Designing a minibinder against a Listeria MmcQ/YjbR family protein

The target is an MmcQ/YjbR family DNA-binding protein from Listeria, or possibly one domain of it: MNYEQTLQEKVALCLTLQGAKETFPFDNKMHALTIGGKIFALIHMYHGDLFVSVKCQPEKIDQLRDEYQSIIPGYHLNKKHWITLVINEKYDVEPKIEMALIQNSYQLIFDKLPKKAQYTVKFSTND

The starting binder: MSAADMTPAELRAEAIRRMRERARQMPDEDFARRFVELMERSIDNFLRMVDPEDFGFPPSLALLFERTIEQIREAQ

Folding the sequences together gives this model.
Amino acid sequence: MNYEQTLQEKVALCLTLQGAKETFPFDNKMHALTIGGKIFALIHMYHGDLFVSVKCQPEKIDQLRDEYQSIIPGYHLNKKHWITLVINEKYDVEPKIEMALIQNSYQLIFDKLPKKAQYTVKFSTND
Amino acid sequence: MSAADMTPAELRAEAIRRMRERARQMPDEDFARRFVELMERSIDNFLRMVDPEDFGFPPSLALLFERTIEQIREAQ
Repeated sequence: MNYEQTLQEKVALCLTLQGAKETFPFDNKMHALTIGGKIFALIHMYHGDLFVSVKCQPEKIDQLRDEYQSIIPGYHLNKKHWITLVINEKYDVEPKIEMALIQNSYQLIFDKLPKKAQYTVKFSTND
Repeated sequence: MSAADMTPAELRAEAIRRMRERARQMPDEDFARRFVELMERSIDNFLRMVDPEDFGFPPSLALLFERTIEQIREAQ
């Protein structure tokens, strides 16, 4: 697996979502994908694996972890609301499910934005 | 103690308190001074992008510690 290319593919996937922007809160290794200034995906290499952390409804987390070995509790965020996709040669999450998890995180974050920020996101361009 | 029960100001104060405690455990005074300076900026940057309900003690703070320590070591 080409981890640098895979990382850029996941960043690009997140950036297809309306109003999504990439920022680097610490150094150029931690990719924060945001809408309205709030993180919906955190993407970085960790100990040789690619970590993609996304927000998830607390009631869905146990079933996701039972179904996918590559899904663990959110590594760097509130574990009640976040999961991490551990991407390596044993990655077992299908692309359709992965995209649905990313879109779900986007929606959860969007729904908590102030209304003014929601309008900005809806009418912004993904330049 | 859940960050979700804190105001943003309370969350920042608790993150700063824990960061300073970590800095006091560092044997190198120059390293500790750099750590405190970078951590205050990193805490503020992260808290702008993460609501209290999404911030996790200790995992979010552990991330900030790890990244900051690595930044200082790479600059030496």

All structures here are computed, and each outcome is a prediction judged at the binding interface, not a measurement.

1. What happens when the binder takes L64K and E74W, both in helix 3? The candidate is a far poorer predicted binder than the start. L64 lies against target F26, whereas the lysine meets target M30 and H76 in a shifted pose. Tryptophan gives up E74's salt bridge to target K29 and finds no lasting partner. Either loss could contribute, and both changes are dropped.

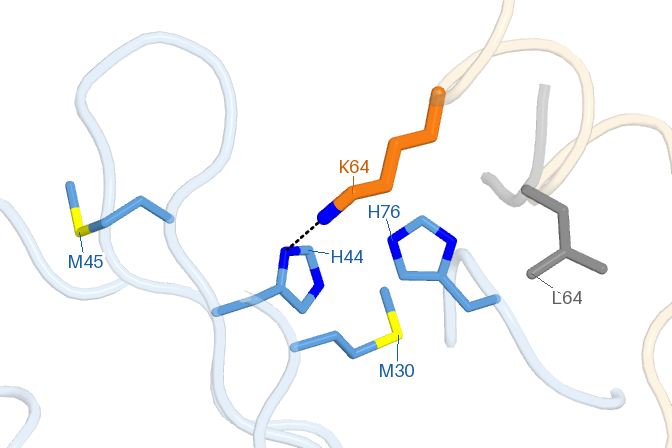
L64K near target M30, H44, M45 and H76, with the old binder overlaid on the new pose; old side chains are gray, new ones orange and target residues blue. Here and below, any dashes link polar atoms that lie close in one sampled model; only those that persist from model to model count as bonds in the text.

2. How does the start fare with F55V, in the loop between helices 2 and 3, and L64F? This candidate scores below it. Position 55 remains at the fringe, while F64 keeps target F26 and adds M30. Binder N45 and S60 lose hydrogen bonds to the target backbone, however, so the larger ring may fit at its neighbours' expense.

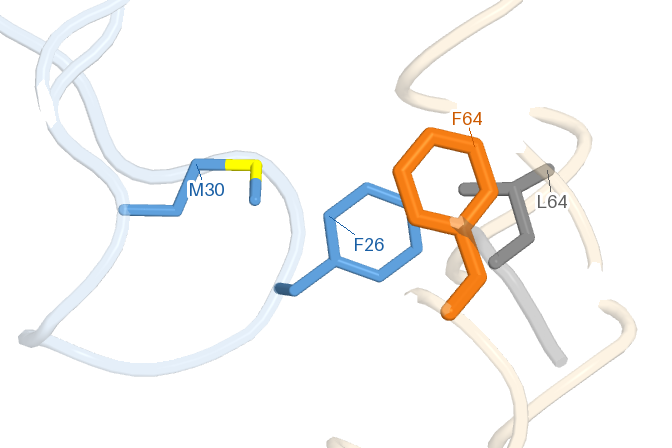
L64F beside target F26 and M30.

3. What follows from E53H in the loop, with S60N, L63A and E74I in helix 3? Affinity is expected to fall sharply. Histidine loses E53's salt bridges to target K55 and K112, and isoleucine loses the bridge to K29. N60 still bonds to target H76, but alanine gives up most of L63's packing. Removing two acids that face lysines is a plausible cause, though neither is tested alone.

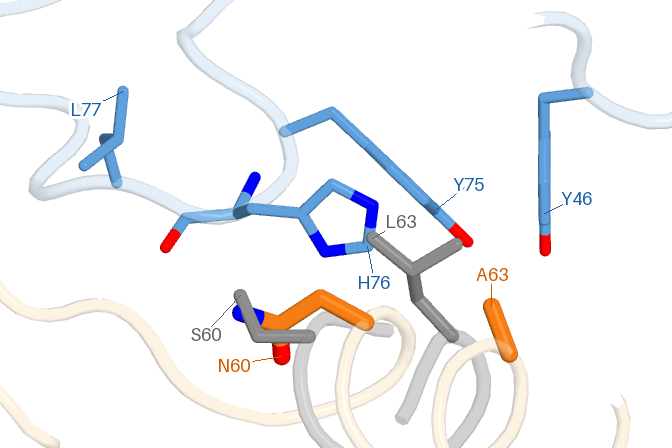
S60N and L63A by target Y46, Y75, H76 and L77, with the old binder overlaid on the new pose.

4. What do M49L and V50L do, where helix 2 meets the loop? They give a better predicted binder. L49 keeps methionine's packing on target P25 and I39 and its backbone hydrogen bond to I39, and also reaches T23. L50, like valine, touches target I39 and L77. The leucines may fill this nonpolar patch more snugly, and both are carried into the new running best.

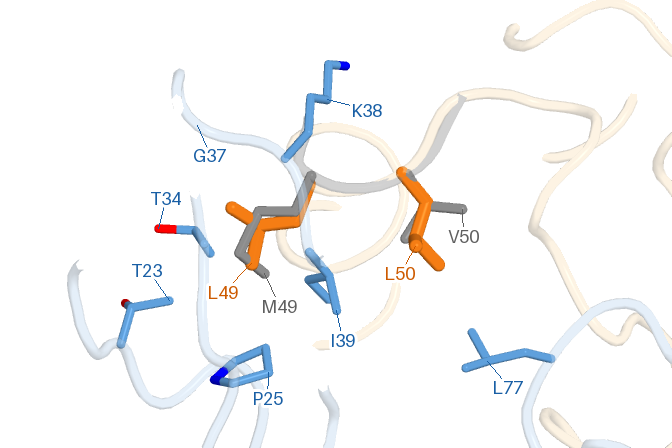
M49L and V50L among target T23, P25, I39 and L77.

5. What about F46Q in helix 2 with D54E in the loop? By the model, this candidate is far less likely to bind, and no reliable pose emerges. In the running best, F46 rests on target P25, M30 and I39, while D54 forms a salt bridge with K55 and hydrogen bonds with N78 and W82. A polar residue on a greasy patch or an overlong acid could be responsible, but the new contacts are unknown.

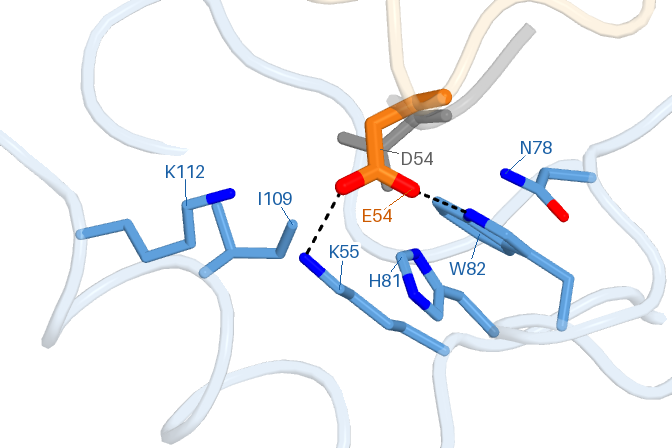
D54E with target K55, N78 and W82.

6. Suppose the binder takes R48G, L49M, F55M and L63F: how does it compare? It scores level with the running best, which stays. Glycine retains the hydrogen bond to target K38, since that bond comes from the binder's backbone. M49 loses target T23, M55 stays peripheral, and F63 trades target Y46 for M30 and H44. Gains and losses may cancel.

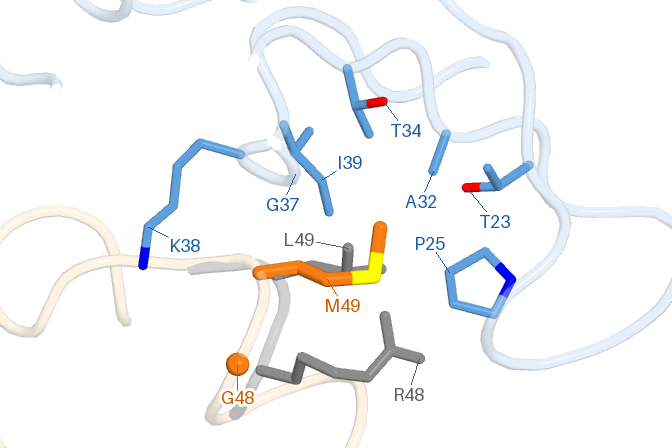
L49M and R48G near target T23, P25, K38 and I39.

7. How do F46M, L49M, L50V and F55K act together? They are expected to reduce affinity greatly. M46 moves from target P25, M30 and I39 to F26, M49 loses T23, and V50 no longer packs against I39 or L77. The new lysine only grazes target N78. Thinner packing and added positive charge near a lysine-rich surface are both possible causes.

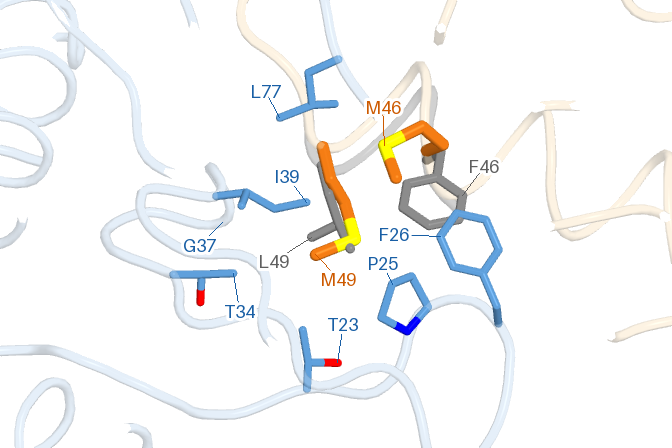
L49M and F46M by target T23, P25, F26 and I39.

8. Where do F55Q in the loop and T68V in helix 3 leave the design? It scores far below the running best. Glutamine loses F55's faint touch on target N78, valine loses T68's contact with F26, and binder N45 comes away from target P25. Although position 55 hardly meets the target, a nonpolar residue there may help shape the loop.

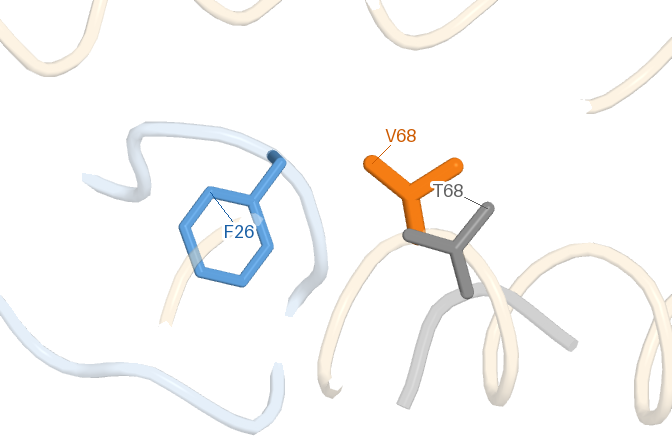
T68V beside target F26.

9. What is the effect of G56F in the loop and S60G in helix 3? Predicted affinity is about unchanged. The ring packs against target H76 and L77, which glycine only brushes. G60 keeps a hydrogen bond to H76 through its backbone, but binder positions 60 and 63 stop packing there. One contact seems to replace others, and neither change is kept.

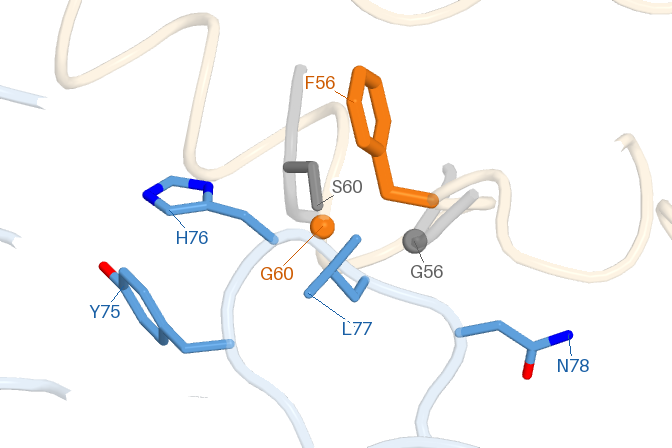
G56F and S60G along target Y75, H76, L77 and N78.

10. How does the model judge S42A in helix 2 with F55L in the loop? The candidate is more likely to bind and becomes the running best. The contacts do not explain this: position 42 still just skims target P25 and F26, and L55 only brushes L77 and N78. Alanine favors helices and leucine may suit the loop, but the credit cannot be divided.

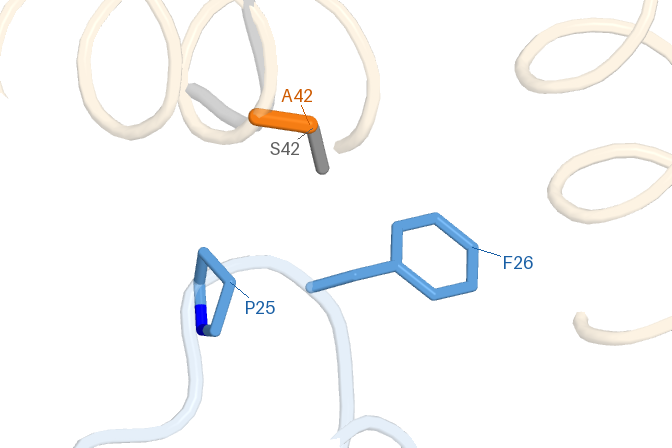
S42A next to target P25 and F26.

11. What comes of pairing F46M in helix 2 with D51E in the loop? The result scores about the same as the running best and is set aside. Methionine again exchanges target P25, M30 and I39 for F26, and the longer acid keeps the salt bridge to K38. Methionine is tolerated here, so it is unlikely to explain candidate 7 alone.

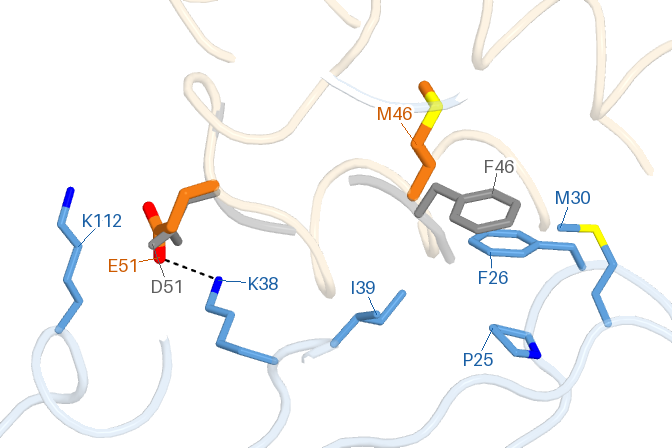
F46M and D51E with target P25, F26, M30, I39 and K38.

12. Do G56D in the loop and P59A in helix 3 alter the prediction? Expected affinity holds steady. Aspartate turns glycine's glancing contacts into packing on target L77 and a salt bridge with K79. Alanine reaches target H76, where proline has no stable contact. An exposed salt bridge may gain little over contact with water, and the running best stays.

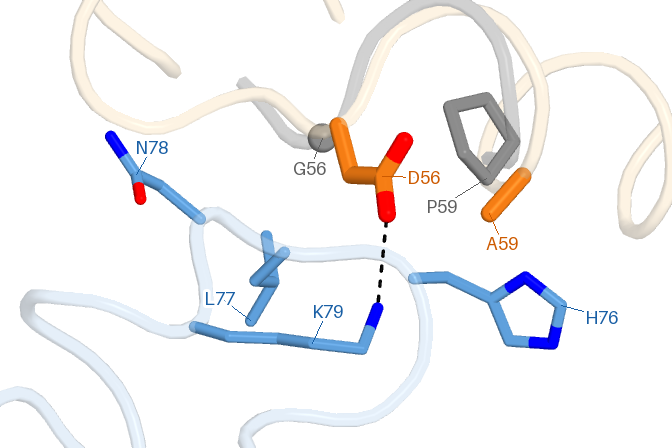
G56D and P59A near target H76, L77 and K79.

13. What happens with L63S and L64M in helix 3? The candidate is neither a better nor a poorer predicted binder, and is not kept. Serine still touches target Y75 and replaces packing on H76 with a hydrogen bond. M64 keeps target F26 and adds H76, perhaps making up for its smaller neighbour.

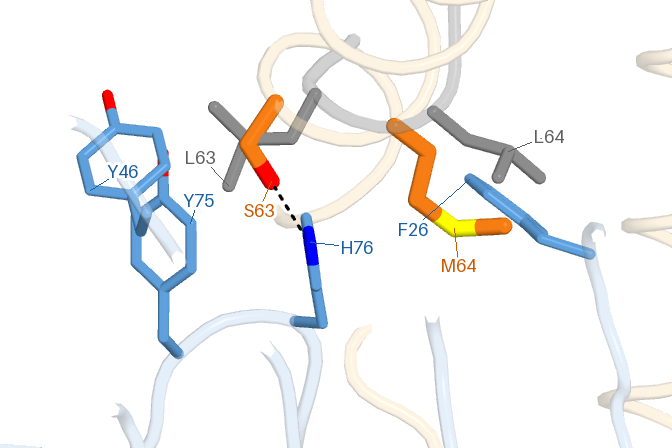
L63S and L64M by target F26, Y75 and H76.

14. How does the combination of I16L, F46M, P59A and S60T compare? It scores above the running best, and all four changes carry forward. Position 16, in helix 1, has no lasting target contact either way. M46 switches to target F26, and A59 skims Y75 and H76. T60 hydrogen-bonds to the H76 backbone, where serine only packs. F46M and P59A have each appeared in level candidates, so threonine or the combination may matter, but nothing isolates the cause.

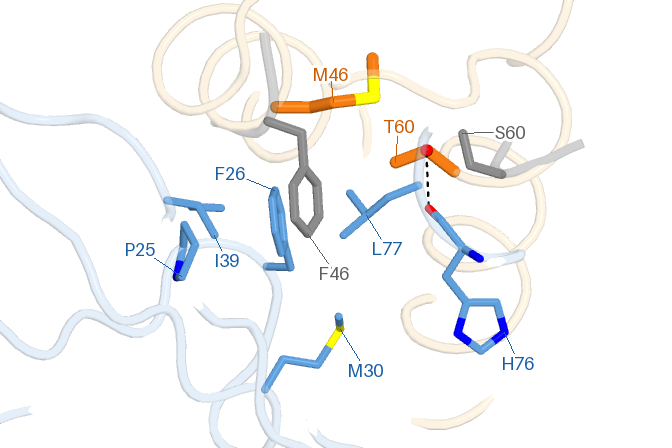
F46M and S60T with target P25, F26, M30, I39 and H76.

15. What do G56D in the loop and T68I in helix 3 bring to this design? They leave predicted affinity much as it is. D56 again meets target L77 and K79, and isoleucine reaches D27, where threonine has no steady partner. Binder M46 loses target F26 and L50 loses L77, possibly offsetting the additions.

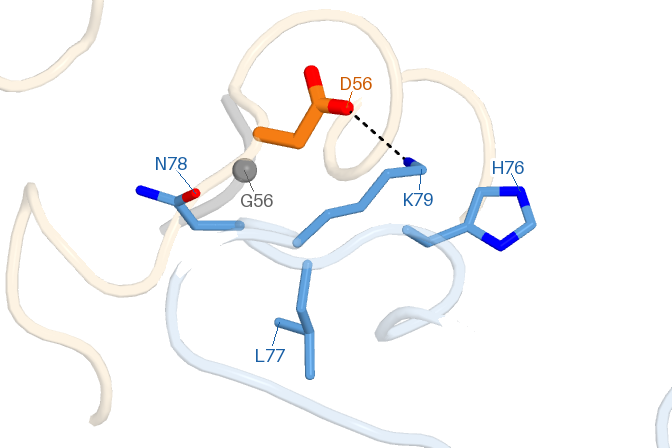
G56D beside target L77 and K79.

16. And if G56D is paired with P8K in helix 1? The candidate scores on a par with the running best. The bridge to target K79 returns, while the lysine replaces a proline that has no stable target contact and brings like charge close to K38. Any repulsion appears small or compensated.

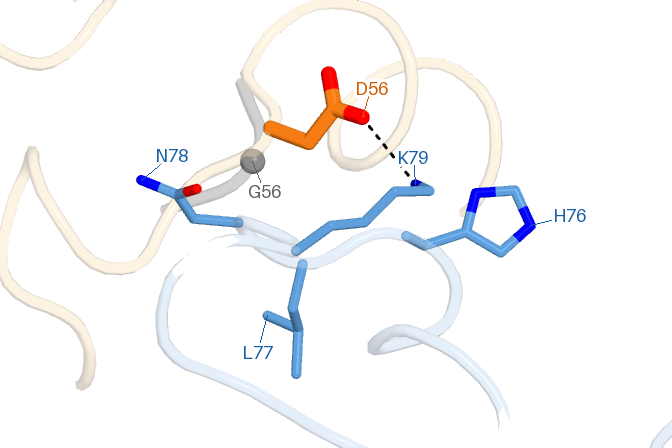
G56D with target H76, L77, N78 and K79.

17. What results from N45Y and L49Y in helix 2, with L64I and Q71N in helix 3? This is a much poorer predicted binder. Y45 trades the hydrogen bond to the target P25 backbone for one to T23, and Y49 leaves P25 for T34 and G37. I64 keeps target F26, and N71 gains a bond to D27. Two bulky rings may crowd the patch around P25, though the other changes could contribute.

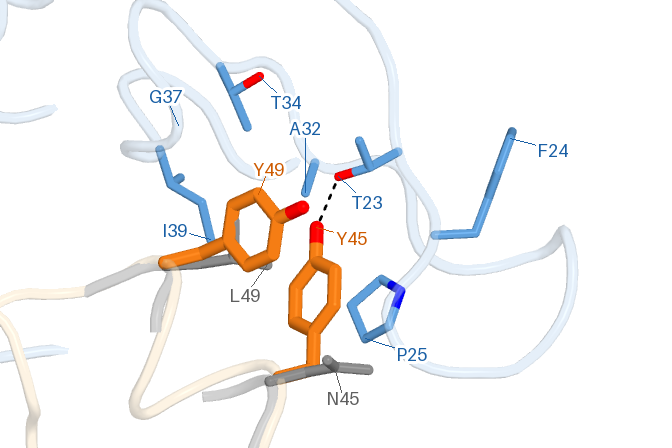
L49Y and N45Y among target T23, P25, T34, G37 and I39.

18. How do L55T in the loop and T60H in helix 3 fare? They are expected to reduce affinity. T55 stays at the margin, and histidine keeps threonine's hydrogen bond to target H76 while adding one between backbones. Binder M46 loses target F26, and the loop packs less against target K55 and K112. The smaller, polar residue at 55 may support the loop less well.

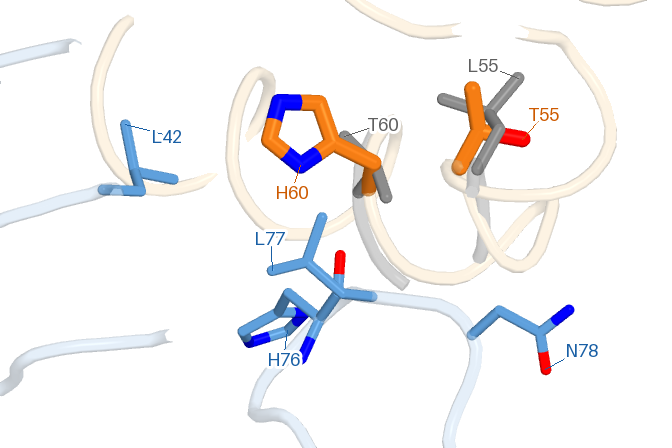
T60H and L55T near target H76, L77 and N78.

19. What does G56D do alongside D30G in helix 2? By the model, the candidate is about as likely to bind as the running best. Binder position 30 has no steady target contact before or after. D56 bridges to target K79 once more, but binder E53 and D54 lose packing on K112 and K55, which may cancel the gain.

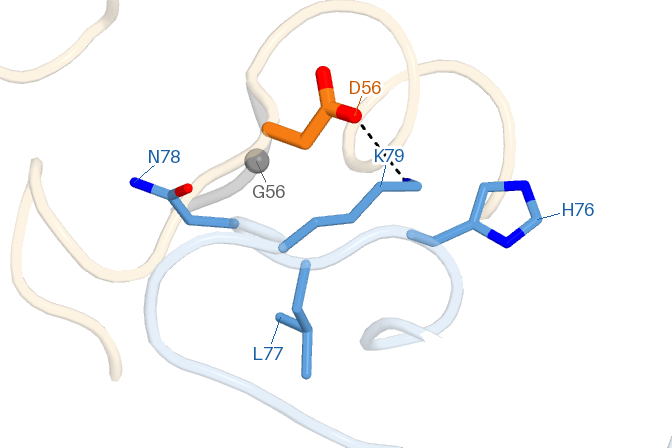
G56D facing target L77 and K79.

The best design overall is candidate 14, a far better predicted binder than the start, with a confidently modelled interface. It carries I16L, S42A, F46M, M49L, V50L, F55L, P59A and S60T: MSAADMTPAELRAEALRRMRERARQMPDEDFARRFVELMERAIDNMLRLLDPEDLGFPATLALLFERTIEQIREAQ

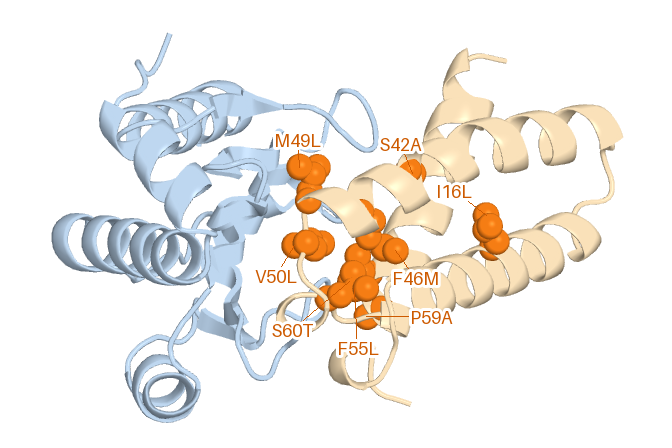
The final complex, with the target pale blue, the binder pale orange and side chains that differ from the start as orange spheres.

The predictions favor nonpolar side chains against target P25, F26, I39 and L77: leucine at binder positions 49, 50 and 64, and methionine or phenylalanine at 46. They also favor keeping the acids that face target lysines, with D51 at K38, E53 at K55 and K112, D54 at K55, and E74 at K29. Glutamate also serves at 51, while a further acid at 56 brings no clear gain.

Hydrogen bonds to the target backbone complete the modelled interface, from binder N45 to P25, L49 to I39, D54 to N78 and T60 to H76. Position 63 tolerates varied side chains, and position 55 does best with a sizeable nonpolar one such as leucine.

The predictions argue against removing the acids at 53 and 74, polar residues at 55, lysine or phenylalanine at 64, tyrosines at 45 and 49, and F46Q with D54E. These changes all come in groups, so each warning is an inference about its share of the outcome.